# A nanobody against acyl carrier protein

The target is acyl carrier protein from *Pseudoteredinibacter isoporae*.

Target sequence: MGLDTVELVMWVEEEFDISLSDDEASVVLTVGDLAELIANKVNEKHGKRWTYIDPLPAVIDVLVKDYGVKREKISTASRIVDDLGLD

Starting nanobody, numbered sequentially along the chain: QVQLVETGGGLVQPGGSLKLSCAASGSTISGYIMGWYRQAPGKQRELVATMYSRGGTDSEDSVKGRFTISRDNAKNTVYLQMNSLKPEDTAVYYCNALLLKGGLKSYWGQGTQVTVSS

All structures and binding outcomes here are computed predictions, and none comes from an experiment.

## The loops facing target Trp50, Asp54 and Arg71

Trial 1 makes L98I in the binder's CDR3, where leucine rests against target Trp50. The model predicts weaker binding than for the starting design, our initial template. No reliable pose emerges, so the contacts cannot explain the loss.

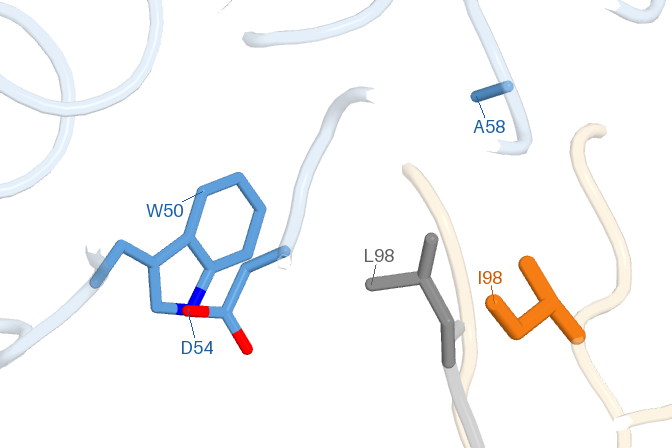
L98I near target Trp50, Asp54 and Ala58, with the old side chain gray, the new one orange and target residues blue. Here and below, any dashes link polar atoms that lie close in one sampled model; some don't hold up in repeat predictions, and the text doesn't count them.

Trial 2 makes D58I in CDR2, where aspartate forms a salt bridge with target Arg71. The binder is predicted to become less sticky. Its placement is uncertain, but isoleucine cannot pair with a positive charge, a likely cost.

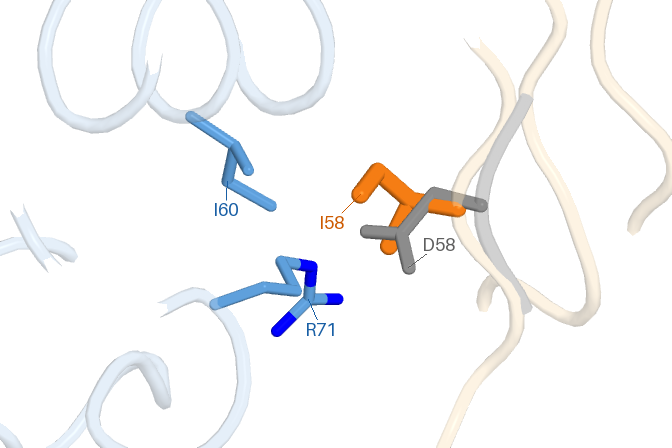
D58I, laid onto the template's pose, near target Ile60 and Arg71.

Trial 3 makes K105V at a CDR3 position with no lasting target contact. The variant far outperforms the template in predicted binding and replaces it. Valine only grazes target Lys48 and Trp50, while binder Lys101 gains contact with target Glu15. Removing a positive charge near Lys48 may help, or valine may steady the loop.

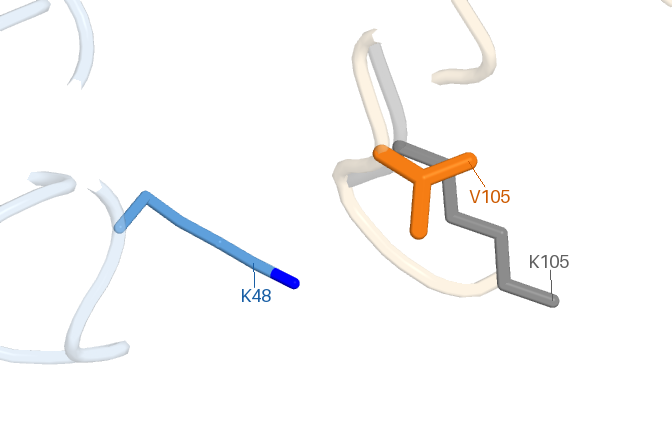
K105V beside target Lys48.

Trial 4 makes N96R at the base of CDR3, where asparagine just brushes target Asp54. Predicted binding rises sharply, and this becomes the template. Arginine lies against Asp54, forms a salt bridge with it and hydrogen-bonds to its backbone. The pose shifts: binder Ile33 meets target Pro57 and Asp61, while binder Glu60 loses its bridge to target Arg71. Arginine's reach and hydrogen-bond donors probably provide a new anchor.

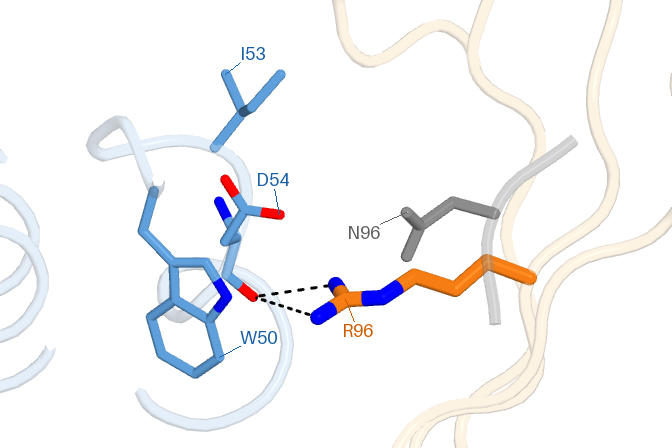
N96R near target Trp50, Ile53 and Asp54.

## Around target Asp61 and Phe16

Trial 5 combines Y52S and S53G in CDR2. Binder Tyr52 covers target Pro57, Ile60, Asp61 and Arg71, and binder Ser53 hydrogen-bonds to Asp61. Computed affinity falls far below the template's. Ser52 bonds to Asp61, but Gly53 holds no steady contact and the binder's Asp58 bridge disappears. Lost surface and bonding probably both matter, though their effects cannot be separated.

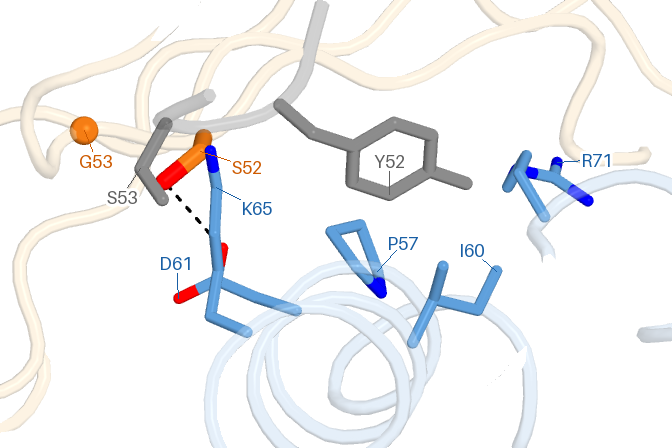
Y52S and S53G near target Pro57, Ile60, Asp61, Lys65 and Arg71.

Trial 6 makes Y52F, keeping the ring that covers this patch but removing its hydroxyl. The prediction flags a large affinity loss, with no dependable pose. The hydroxyl may suit the charged surroundings, although the template shows no hydrogen bond from it to the target.

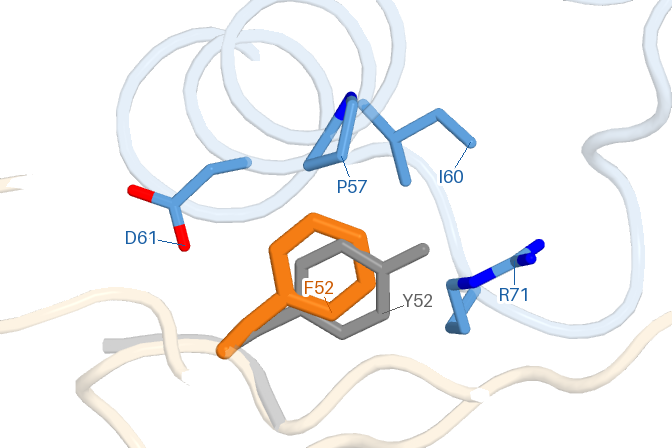
Y52F, laid onto the template's pose, near target Pro57, Ile60, Asp61 and Arg71.

Trial 7 makes L104V in CDR3, where leucine nestles against target Phe16, Val42, His46 and Lys48. The model returns strongly impaired binding. Valine keeps these neighbors and adds Trp50, but binder Ser53 and Gly102 lose their hydrogen bonds to target Asp61 and Glu15, respectively. The shorter side chain may seat the loop differently, with costs elsewhere.

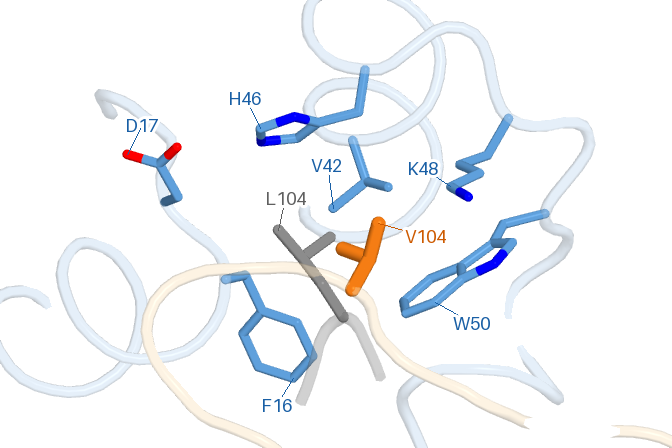
L104V among target Phe16, Asp17, Val42, His46, Lys48 and Trp50.

Trial 8 makes Y52K, replacing the ring over target Pro57 and Ile60 with a flexible, charged chain. The binder is predicted to be far less sticky, and cannot be placed reliably. Lysine could in principle pair with target Asp61, but it lacks a flat face and may repel target Arg71.

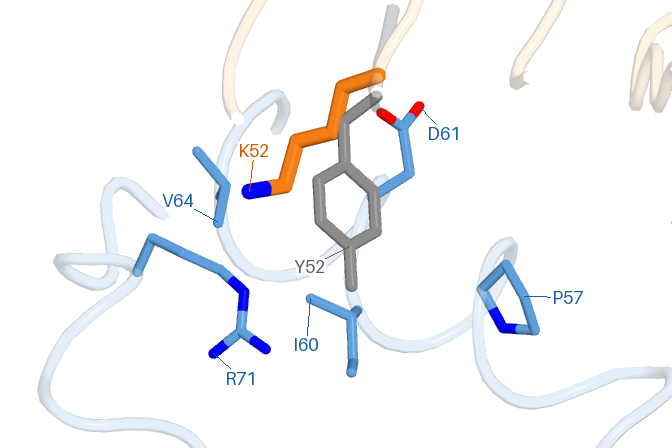
Y52K, laid onto the template's pose, near target Pro57, Ile60, Asp61, Val64 and Arg71.

## The acidic and basic contacts

Trial 9 combines D58L and G102N. Binder Asp58 pairs with target Arg71, and the backbone of CDR3 Gly102 bonds to target Glu15. The pair falls far short of the template in predicted binding. The pose moves, and neither new residue keeps a steady contact. Losing either polar anchor could be responsible.

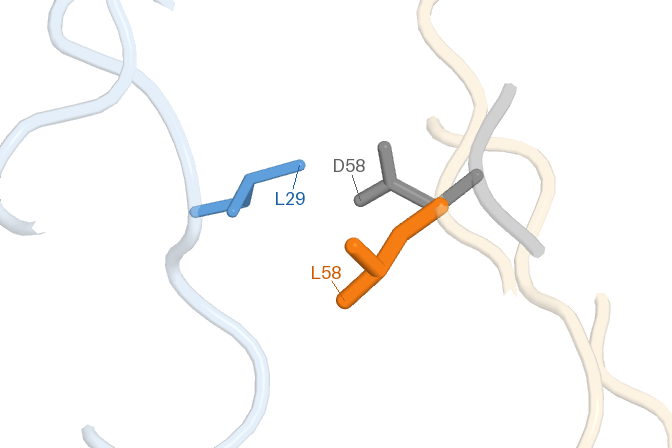
D58L near target Leu29, with the old binder laid onto the new pose.

Trial 10 makes R96V, removing the arginine that grips target Asp54. Predicted binding goes down. Valine makes no lasting contact, and although binder Leu98 and Leu100 find new partners, a short nonpolar side chain apparently cannot replace that grip.

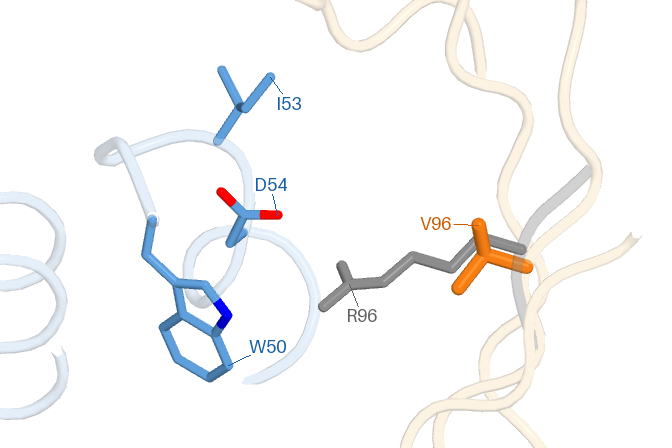
R96V near target Trp50, Ile53 and Asp54.

Trial 11 makes Y52W, enlarging the ring that lies between target Pro57 and Arg71. Computed affinity declines steeply, and no trustworthy pose results. Tryptophan may be too bulky here. Together with phenylalanine, it suggests that being aromatic is not enough.

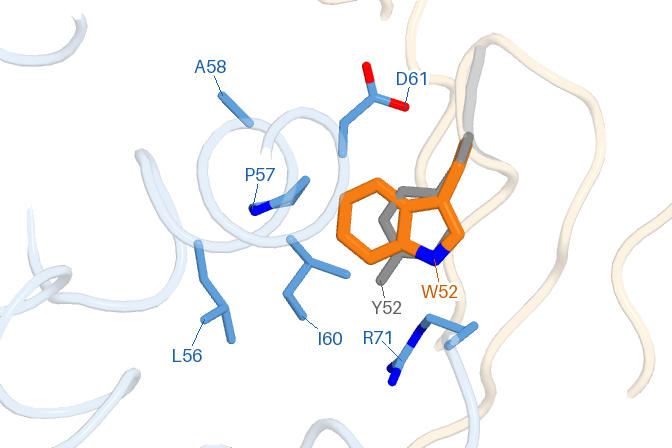
Y52W, laid onto the template's pose, near target Leu56, Pro57, Ala58, Ile60, Asp61 and Arg71.

Trial 12 combines R54Q in CDR2 with G103H in CDR3. Binder Arg54 leans on target Lys65, and the Gly103 backbone bonds to target Glu15. The prediction flags an affinity gain, and both mutations enter the template. Gln54 retains the Lys65 contact, perhaps without the repulsion between like charges, while His103 only skims target Glu14 and Glu15. Binder Leu100 gains contact with target Glu15 and Ala58, and framework Arg45 takes over the salt bridge to target Asp54 from binder Arg96. Neither mutation can be credited alone.

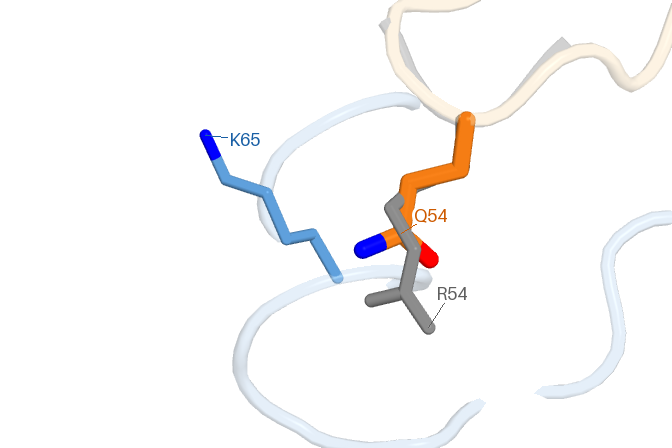
R54Q beside target Lys65.

## CDR3 beside target Trp11 and Glu15

Trial 13 makes L100W, where the binder's leucine sits among target Trp11, Glu15, Ala58 and Asp61. The model predicts much weaker binding. Tryptophan reaches target Val62 and Lys65 and hydrogen-bonds to Asp61, but binder Leu104 loses a backbone bond to Glu15, and the Asp54 bridge passes back to binder Arg96. The large ring probably displaces its neighbors.

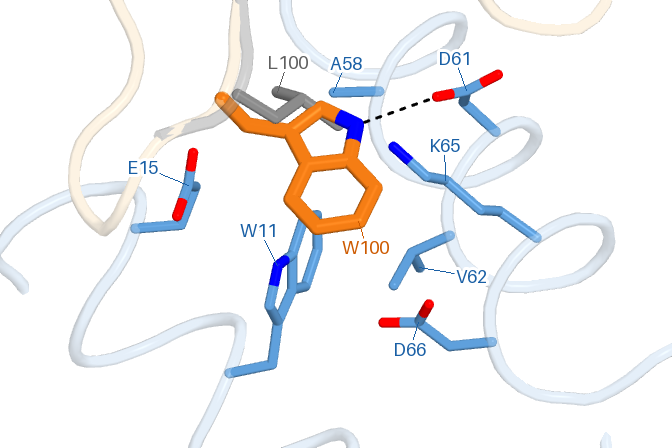
L100W among target Trp11, Glu15, Ala58, Asp61, Val62, Lys65 and Asp66.

Trial 14 makes L100Y, replacing the same leucine beside target Trp11. The binder is predicted to be less sticky, though the drop is smaller than with tryptophan. Tyrosine hydrogen-bonds to target Asp61 and the Val62 backbone, yet the Leu104 bond and Arg45 bridge from the binder are again lost. New hydrogen bonds seem not to repay the disturbance a ring causes.

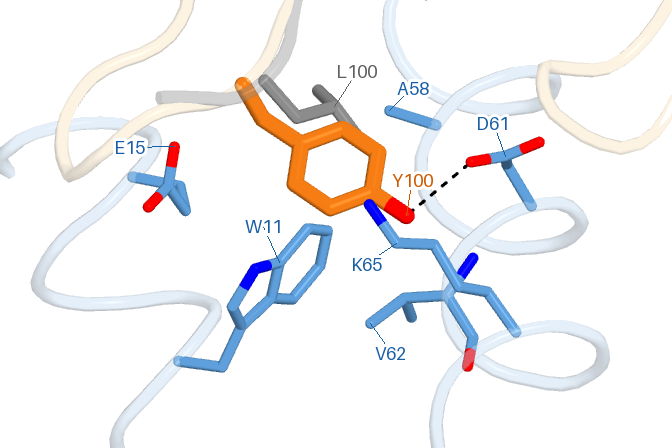
L100Y among target Trp11, Glu15, Ala58, Asp61, Val62 and Lys65.

## The target helix from Asp54 to Asp61, and Arg71

Trial 15 makes R96N, restoring the original asparagine. In this template, binder Arg96 lies against target Asp54 and bonds to its backbone. The variant greatly underperforms the template in predicted binding. Asparagine scarcely reaches Asp54, the pose shifts, and binder Ile33 and Arg45 lose their contacts with the helix. Arginine thus appears to hold the pose even without a salt bridge of its own.

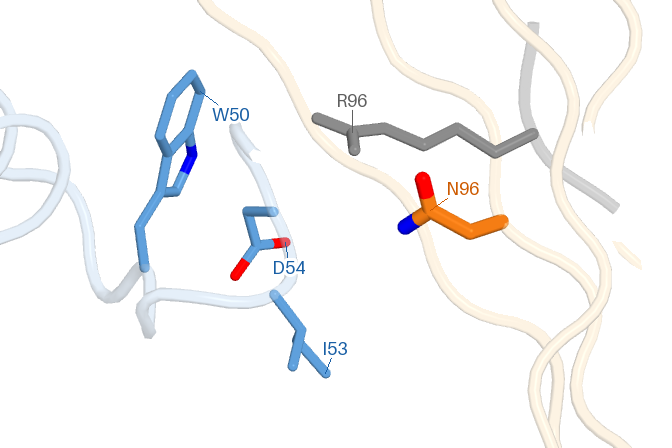
R96N near target Trp50, Ile53 and Asp54.

Trial 16 combines Y52K and S53D, changing the binder's ring over target Pro57 and its serine bonded to target Asp61. Predicted binding drops sharply, with no reliable pose. Asp53 might repel Asp61, but Y52K was already costly alone, so the aspartate's share is unknown.

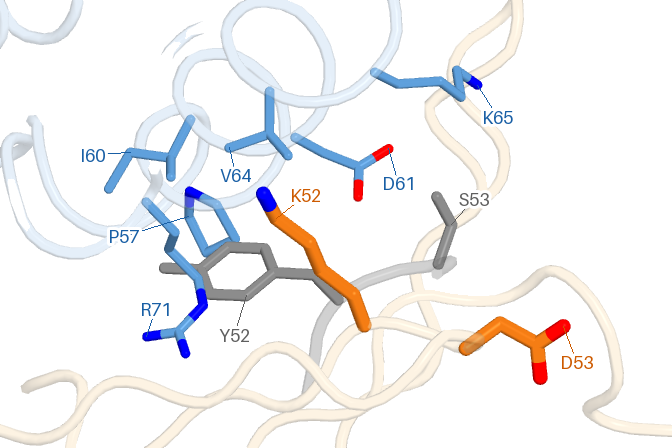
Y52K and S53D, laid onto the template's pose, near target Pro57, Ile60, Asp61, Val64, Lys65 and Arg71.

Trial 17 makes D58L alone, removing the binder's salt bridge to target Arg71. Computed affinity declines far below the template's. Leucine touches target Ile60 and Arg71, while binder Tyr52 loses contact with target Pro57. As with isoleucine, a nonpolar side chain seems a poor substitute for the charge pair.

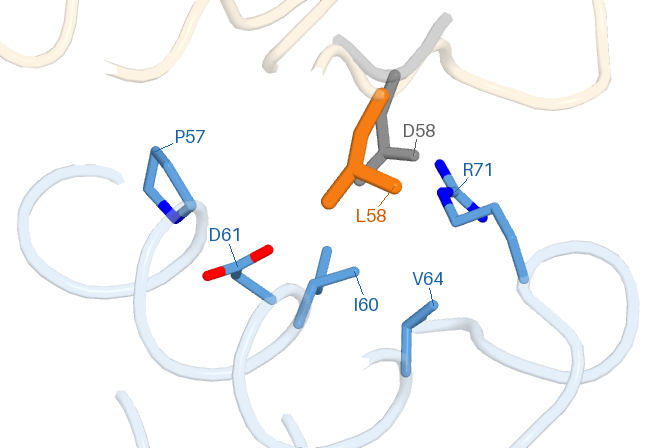
D58L near target Pro57, Ile60, Asp61, Val64 and Arg71, with the old binder laid onto the new pose.

## What this target wants

The best design comes from trial 12 and carries R54Q, N96R, G103H and K105V. Its interface is confidently modelled, and its predicted binding is far better than the starting design's.

Final sequence: QVQLVETGGGLVQPGGSLKLSCAASGSTISGYIMGWYRQAPGKQRELVATMYSQGGTDSEDSVKGRFTISRDNAKNTVYLQMNSLKPEDTAVYYCRALLLKGHLVSYWGQGTQVTVSS

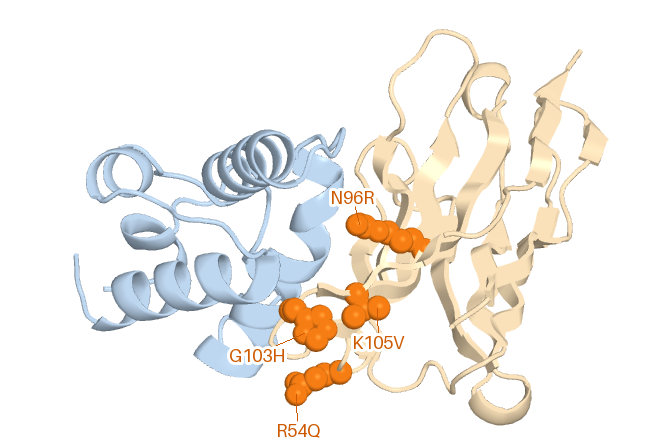
The final complex, with the target pale blue, the binder pale orange and side chains that differ from the start as orange spheres.

The predictions favor polar anchors at the target's charges: binder Arg96 and Arg45 at Asp54, binder Asp58 at Arg71, binder Ser53 at Asp61, and the CDR3 backbone at Glu15. Between these, they favor closely fitted side chains. Binder Tyr52 covers target Pro57 and Ile60, binder Leu100 meets target Trp11 and Ala58, and binder Leu104 meets target Phe16 and Trp50. Valine is preferred to lysine at binder position 105, and Gln54 and His103 are supported only as a pair.

On the binder, the predictions argue against nonpolar replacements for Asp58, short side chains at 96, large rings at 100, isoleucine at 98, valine at 104 and every substitute tried for Tyr52. Extra contacts at one position are a poor guide when the surrounding anchors loosen.